# Shaping a nanobody against cystatin C

A glutamate sits between an arginine and a leucine in a highly charged loop of cystatin C from Percomorphaceae, the target of this design. Its side chain offers two kinds of chemistry: a negative tip that can accept hydrogen bonds or pair with a positive charge, and a short hydrocarbon stem against which other groups can rest.

The target sequence was: RGGFQDADPNDERVKNALNFAVVQHNRASNDMYLSQVAQVVKVQTQVVSGIKYVITANMARSVCRKSEARELCEIPEHPYQCTFTVWSRPWLNQVQLLKETCPPTNNV

The starting nanobody (VHH) sequence was: QVQLQESGGGLVQPGGSLRLSCAASGFIFSSYSMRWYRQAPGEEREFVAFINSIGDYTNYADSVKGRFTISRDNGKNTLYLQMNSLKPEDTAVYFCVATNVFGERSWGQGTQVTVSS

This is the structural model for those sequences.
């Protein structure tokens, strides 16, 4: 990938971008249960007009319903890997999920 | 970089109302669930209310159900707590709280609410 740099998963801007992507992921899902990040696998960023974040994370369906007031829920060991591309221009208060790719296999 | 600023606290008589606001910056507010907590002197912080990121689900502590309403305006990056039928037991410092996907909490500085006859 031209112009992408590896980035620290613990960077606050990365966490913010991932949080946005996970919210969009859960909104698009028909599942009544909340999917959560089990592990961040890789983060890359590219400086454009703003920043593009390409975040690969292991996701897992939790035991909590989307309507519950829990912060984190227990996650069974059935992760599925997704890659999110988020574009942020903070000075415009703009953020978009440009692409979401999850494995097509068993689709858990 | 997460910044949360509460306002709207003050002194109010029992049975009165207040509306608290929490201005958020430094993160994508519309993608975070938000909570209100409160802390009375000498007590632990107590959960008050929860609202999910889009605002279509809420939950309340039993002690405030039917009296308090949490809401948000994602266009203004602001969280609200409408407090009606206030009681002396509601006297506390009220904090807004943002929680990331790793369970890490960012707390505001708090706003004092005092309910006194």
């Amino acid at each position: 990938r031209g112009g992408f740099q590896d980035a620290d998963p613990n960077d606050e801007r990365v966490k913010n971008a991932l949080n946005f992507a996970v919210v969009q992921h859960n909104r698009a899902s028909n599942d009544m249960y909340l999917s959560q990040v089990a592990q961040v696998v890789k983060v890359q960023t590219q400086v454009v007009s703003g920043i593009k974040y390409v975040i690969t994370a292991n996701m897992a369906r939790s035991v909590c319903r989307k309507s519950e007031a829990r912060e984190l829920c227990e996650i069974p060991e059935h992760p599925y890997q997704c890659t999110f591309t988020v574009w942020s221009r903070p000075w415009l208060n703009q953020v978009q999920l440009l692409k979401e790719t999850c494995p097509p296999t068993n689709n858990v | 970089q997460v910044q949360l600023q509460e306002s709207g606290g003050g002194l109010v008589q029992p049975g009165g109302s207040l509306r608290l606001s929490c201005a958020a910056s430094g993160f994508i507010f519309s993608s975070y669930s938000m909570r209100w907590y409160r802390q009375a002197p000498g007590e632990e912080r107590e959960f008050v209310a929860f609202i999910n990121s889009i605002g279509d689900y809420t939950n309340y502590a039993d002690s405030v159900k039917g009296r308090f309403t949490i809401s948000r305006d994602n266009g203004k990056n602001t969280l609200y707590l409408q407090m009606n039928s206030l009681k002396p037991e509601d006297t506390a410092v009220y904090f807004c709280v943002a929680t990331n996907v790793f369970g890490e909490r960012s707390w505001g500085q708090g706003t004092q609410v005092t309910v006194s006859s």

All structures and effects on binding described here were predicted by computation, and none was measured. Residues are numbered sequentially along each chain, without an antibody numbering scheme, which makes that glutamate the target's E71. Each trial altered the nanobody's binding loops (CDR1, CDR2 or CDR3) and was compared with the parent sequence, meaning the best design up to that point.

## The nanobody's binding loops

Trial 1 combined S31W in CDR1 with V101Y in CDR3, and predicted binding was reduced. Both changes put large aromatic rings where compact side chains had been. Neither the starting nanobody nor this variant could be placed reliably on the target, so no contact explained the loss.

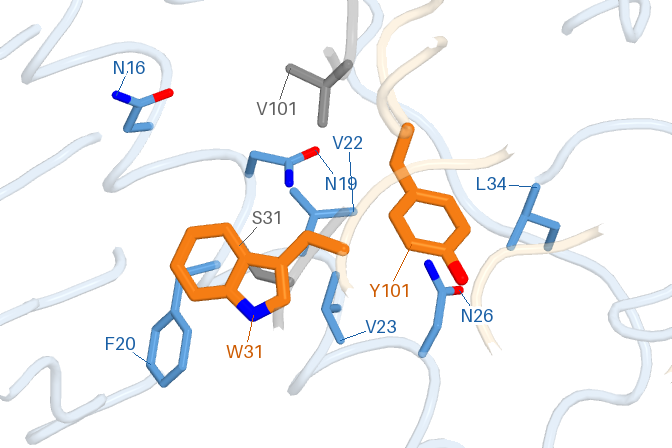
The binder's S31W and V101Y near target residues including N19, F20, V22 and V23, with old side chains in gray, new ones in orange and the target's residues in blue. The close-ups each come from a single predicted structure, whose polar contacts are dashed; some don't hold up in repeat predictions, and the text doesn't count them.

In trial 2, the CDR3 change E104I gave a poorer predicted binder. A negative charge gave way to a branched hydrocarbon that could form no salt bridge. The charge may have been useful, but the binding geometry was too uncertain to show how.

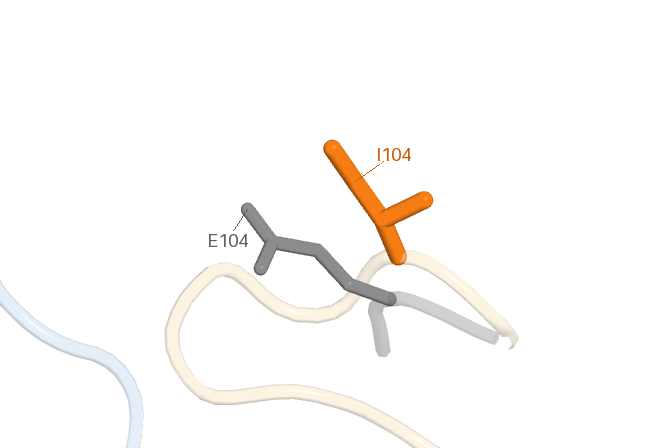
The binder's E104I, with the old binder laid onto the new pose and no target residue near enough to be drawn.

Trial 3 paired S31Y in CDR1 with R105Y in CDR3 and was predicted to diminish binding. One tyrosine added bulk, while the other removed a positive charge. With no dependable model of the complex, neither effect could be traced to the interface.

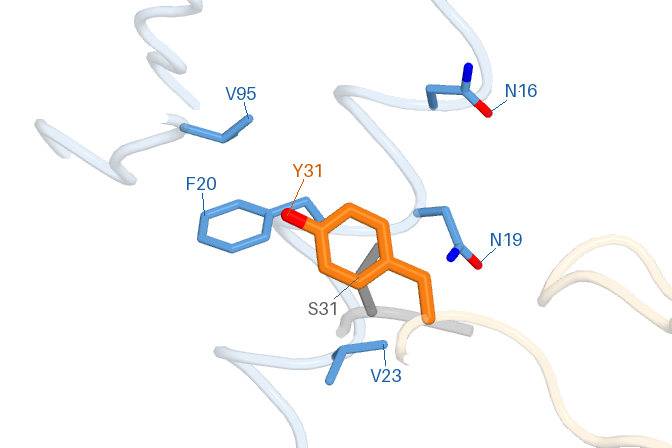
The binder's S31Y near target N16, N19, F20, V23 and V95.

With F27R in CDR1 and Y57N in CDR2, the nanobody of trial 4 was less likely to bind, by the model. Both changes traded an aromatic ring for a more polar group. Its placement on the target stayed uncertain, and either change could have been responsible.

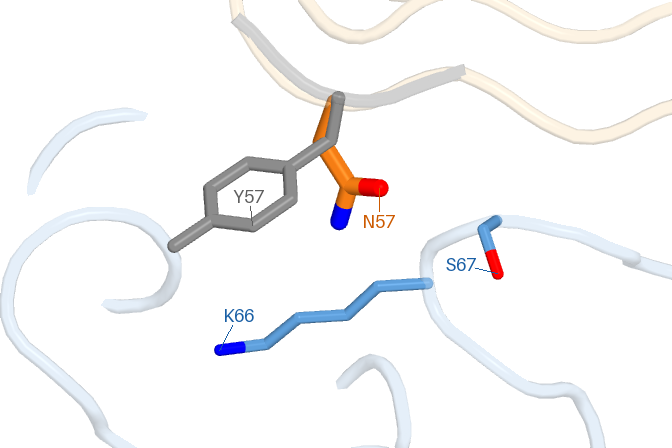
The binder's Y57N near target K66 and S67, with the old binder laid onto the new pose.

Trial 5 introduced I28L in CDR1 and G103N in CDR3, which together reduced predicted binding. The first moved the branch point of a hydrophobic side chain, and the second gave a side chain to a flexible glycine position. No trustworthy contacts were available to explain the result.

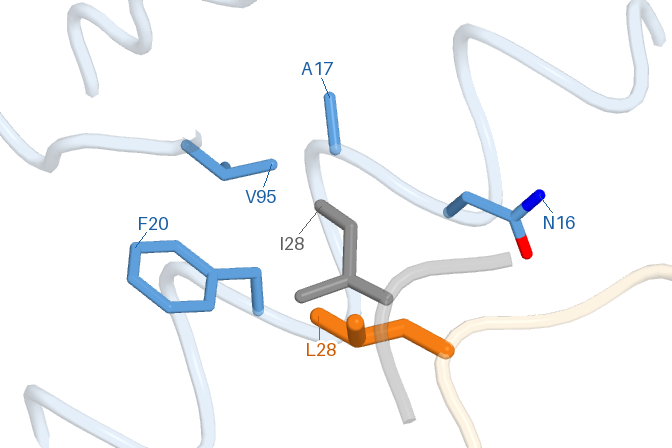
The binder's I28L near target N16, A17, F20 and V95.

In trial 6, S31D alone made a poorer predicted binder. Aspartate is only modestly larger than serine, but it is charged and costly to withdraw from water. That might have mattered in CDR1, although the complex was again poorly defined.

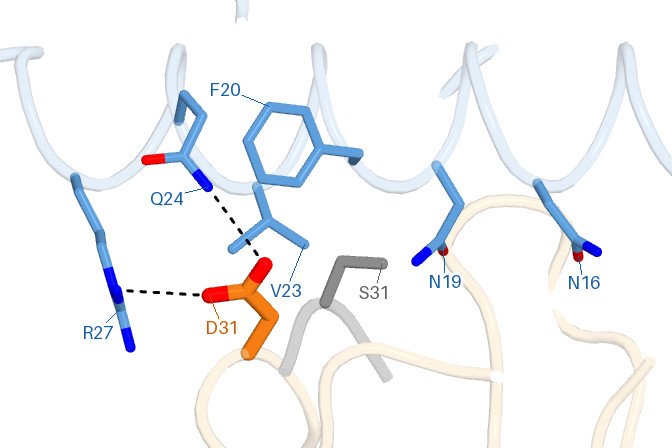
The binder's S31D near target residues including N19, F20, V23 and R27.

The V101Q change of trial 7 was predicted to diminish binding. It replaced a short hydrophobic side chain in CDR3 with a longer, polar one. A preference for something compact and nonpolar would fit both this result and trial 1, though no reliable structure supported that inference. The starting nanobody was still the parent sequence.

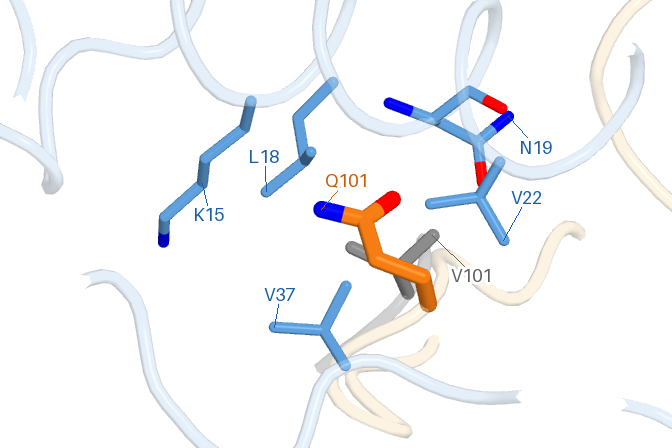
The binder's V101Q near target K15, L18, N19, V22 and V37.

## CDR2 and the target loop around S67

Trial 8 made the CDR2 change Y57L, and predicted binding was greatly improved. The nanobody now took up a well-defined position, with its L57 resting against S67 in the target's charged loop. Leucine may have fitted where the rigid tyrosine ring could not, while offering more nonpolar surface than the asparagine of trial 4. This variant became the parent sequence.

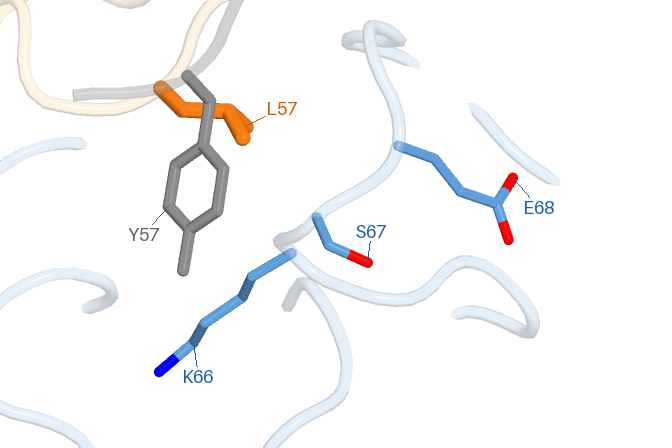
The binder's Y57L beside target K66, S67 and E68.

Adding Y32F in CDR1 and N59H in CDR2 in trial 9 produced a better predicted binder. The binder's Y32 had hydrogen-bonded to target N16 and lain against target N19, whereas F32, lacking the hydroxyl, lost the bond and only grazed N19. At binder position 59, asparagine had just reached target A69, but histidine settled against it and hydrogen-bonded to the backbone of target S67.

A firmer hold on the loop plausibly outweighed the contacts lost at position 32, although the changes were not tested separately. Both were carried forward.

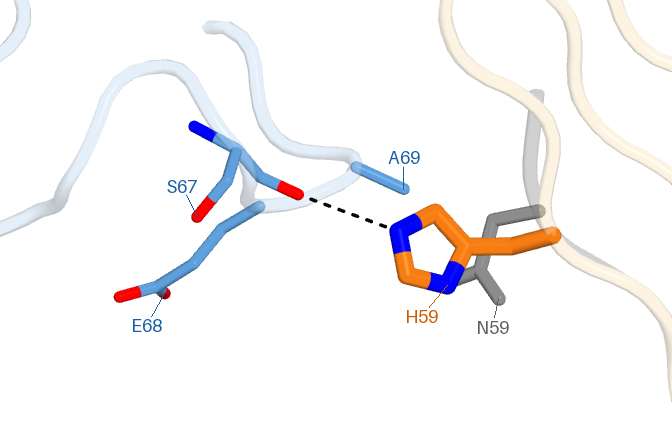
The binder's N59H beside target S67, E68 and A69.

Trial 10 combined the reversal L57Y with N100D in CDR3, leaving the nanobody far less likely to bind, by the model. In the parent sequence, L57 had leaned on target S67, and N100 had made glancing contact with target N19 and E71. The variant no longer had a reliable placement. Restoring tyrosine probably undid the gain of trial 8, and an aspartate near target E71 may have added charge repulsion. Neither change was kept.

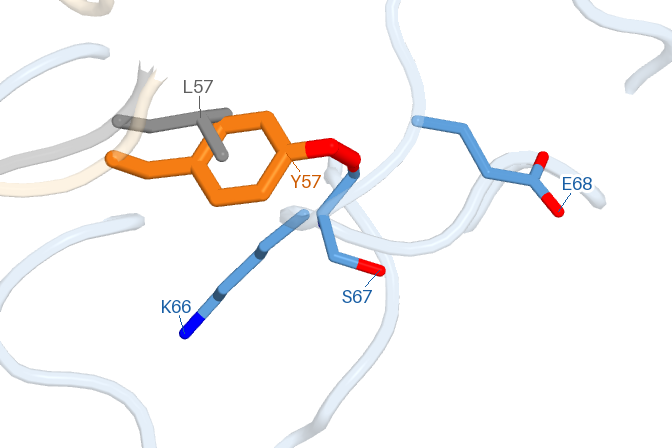
The binder's L57Y beside target K66, S67 and E68.

## The target helix around N19 and F20

In trial 11, S31N in CDR1 and I54Y in CDR2 sharply reduced predicted binding. The binder's S31 had sat against target F20 while its backbone hydrogen-bonded to target N19, and its I54 had met target R27 farther along the helix. With both side chains enlarged, the complex became ill defined. Crowding against the helix was one possible cause, but it could not be assigned to either position, and the parent sequence stood.

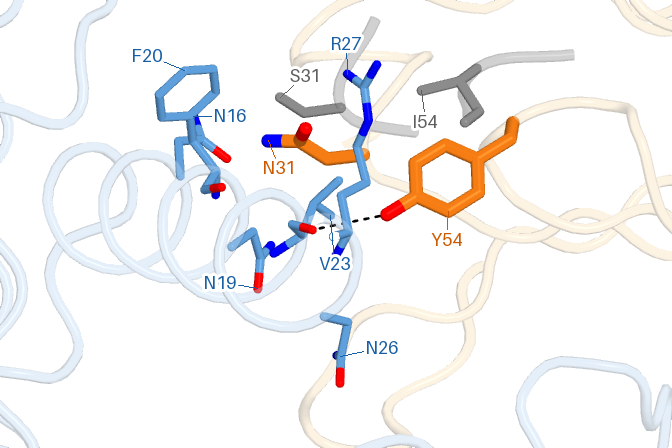
The binder's S31N and I54Y near target residues including N19, F20, V23 and R27.

Trial 12 tested S31A, which was predicted to boost binding. Alanine kept both the backbone hydrogen bond to target N19 and the contact with target F20, so the contacts alone did not explain the gain. A methyl group probably suited the phenylalanine ring better than a hydroxyl did. A preference for a small, nonpolar residue also fitted the poorer showing of variants with tryptophan, tyrosine, aspartate or asparagine here. A31 joined the parent sequence.

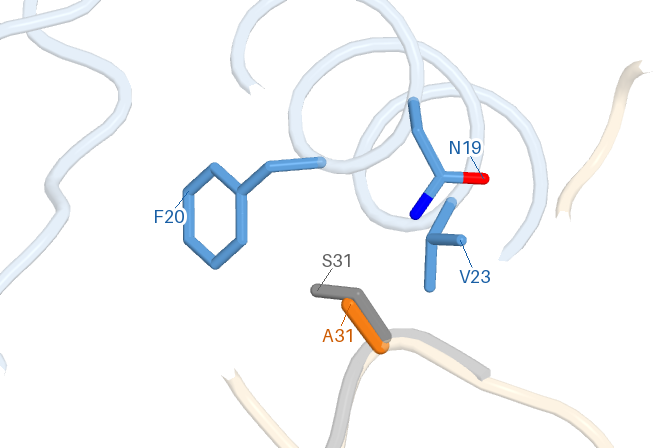
The binder's S31A beside target N19, F20 and V23.

S33N in CDR1 and I54F in CDR2 came together in trial 13, and the nanobody was more likely to bind, by the model. The binder's N33 retained the hydrogen bond that serine had made to target E71 and also nestled against that residue. Its F54 kept isoleucine's contact with target R27 and extended to target V23.

A phenyl ring is well suited to covering a valine and the hydrocarbon stem of an arginine, while asparagine offers more reach than serine and remains polar. Either change could have supplied the gain, and both were retained.

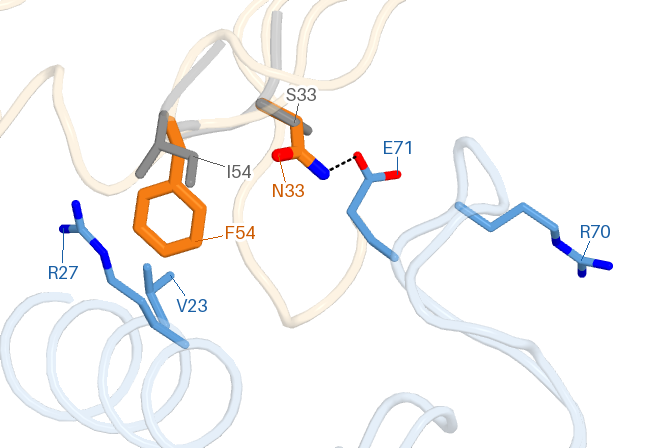
The binder's S33N and I54F with target V23, R27, R70 and E71.

## The target loop around E71

Trial 14 brought in N33Y in CDR1 and H59V in CDR2, giving a much poorer predicted binder. The binder's Y33 still lay against target E71, and its V59 against target A69, but the hydrogen bonds from these positions to E71 and the backbone of S67 were gone. This suggested that surface contact alone was insufficient on so polar a loop, although the share of each change was unknown. Both were discarded.

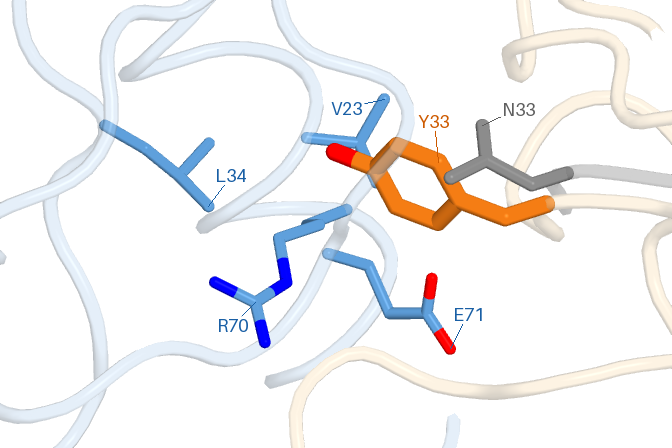
The binder's N33Y near target V23, L34, R70 and E71.

In trial 15, R35G in CDR1 with N100D in CDR3 was predicted to diminish binding severely. The binder's R35 had formed a salt bridge with target E71 and a hydrogen bond to the backbone of target A69, while its N100 had brushed target N19 and E71. The variant could not be positioned with confidence. Removing a positive charge and adding a negative one near the same glutamate probably made its surroundings unfavorable. The parent sequence was left as it was.

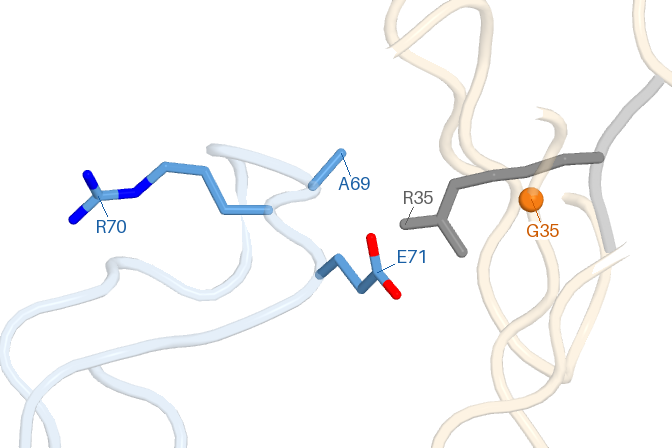
The binder's R35G near target A69, R70 and E71.

Trial 16 coupled R35S in CDR1 with L57D in CDR2, and predicted binding was greatly reduced. No dependable complex emerged. Serine lacked the length and charge with which arginine had engaged target A69 and E71. Aspartate replaced the leucine beside target S67, perhaps bringing a negative charge close to target E68. Neither change was adopted, and because R35 was never changed alone, its importance remained an inference.

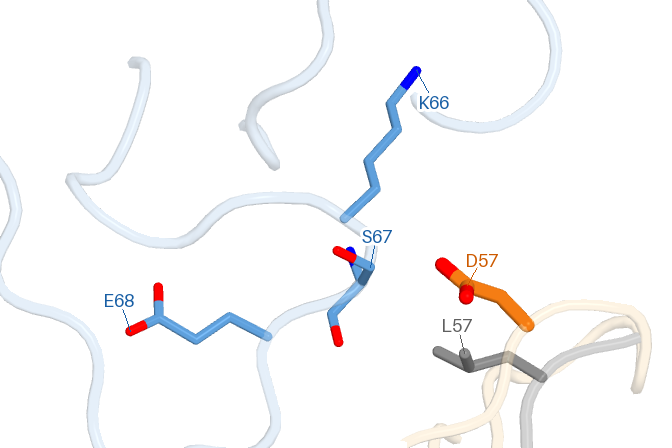
The binder's L57D near target K66, S67 and E68.

The CDR3 change G103I in trial 17 made the nanobody far less likely to bind, by the model. Glycine had only skimmed target E71 and L72, whereas isoleucine pressed against both. Other binder residues gained contacts too: F32 closed onto target N19, R35 lay against E71, and T99 hydrogen-bonded to E71. However, the binder's N33 lost both its hydrogen bond and its close contact with that glutamate.

The added bulk may have disturbed the arrangement around E71, or strained a loop that needed glycine's flexibility. Either reading would also fit the G103N variant of trial 5. New contacts did not guarantee a better design, and the change was dropped.

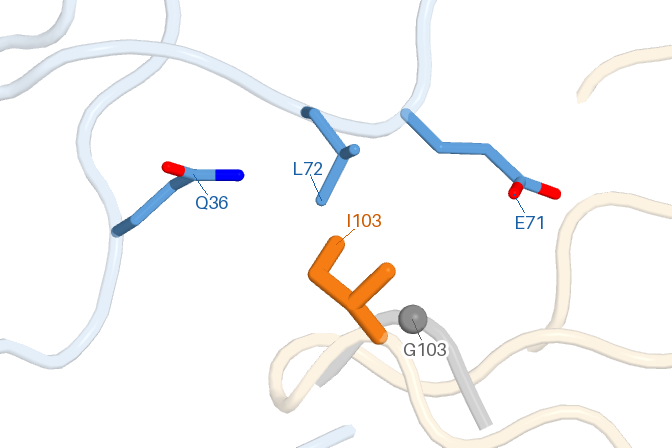
The binder's G103I beside target Q36, E71 and L72.

## The whole interface

The best design overall came from trial 13 and carried S31A, Y32F, S33N, I54F, Y57L and N59H. It was a far better predicted binder than the starting nanobody, and its interface was modelled with confidence.

Its sequence was: QVQLQESGGGLVQPGGSLRLSCAASGFIFSAFNMRWYRQAPGEEREFVAFINSFGDLTHYADSVKGRFTISRDNGKNTLYLQMNSLKPEDTAVYFCVATNVFGERSWGQGTQVTVSS

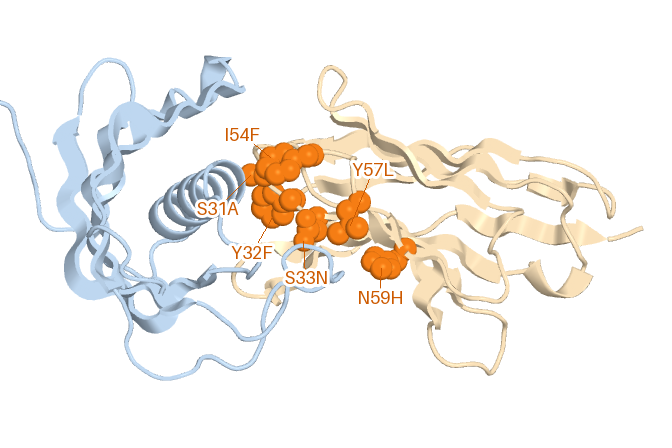
The whole final complex, with the target in pale blue, the binder in pale orange and the side chains that differ from the start as orange spheres.

At the target's charged loop, the predictions favored well-placed polar groups with hydrophobic support. Target E71 was met by a long positive side chain, the binder's R35, and a compact hydrogen-bonding one, N33, with T99 alongside. The binder's R35 and H59 also bonded to the loop's backbone. Its F50 covered target A69, and a medium-sized aliphatic residue at position 57 rested on target S67. Placing leucine there was the only single change to bring a large predicted gain.

Along the target helix, the predictions favored mostly nonpolar side chains matched to the available space: a small A31 against target F20, an aromatic F54 across target V23 and R27, and a compact V101 against target N19 and V22. The backbones of the binder's A31 and V101 both hydrogen-bonded to N19. Other residues inherited from the start completed the surface, with F102 against target K15, L18 and V37, I28 against target strand residues N93 and V95, and the acidic E104 in a salt bridge with target K15.

The predictions disfavored larger or charged residues at binder position 31, tyrosine at 57, glutamine at 101, bulk at 103 and a hydrophobic replacement for E104. On the less direct evidence of paired changes, they also argued against removing R35, placing aspartate at 57 or 100, and giving up the hydrogen bonds at 33 and 59. The favored binder fitted nonpolar side chains closely against the helix while keeping a positive charge and hydrogen-bond donors on the loop around target E71.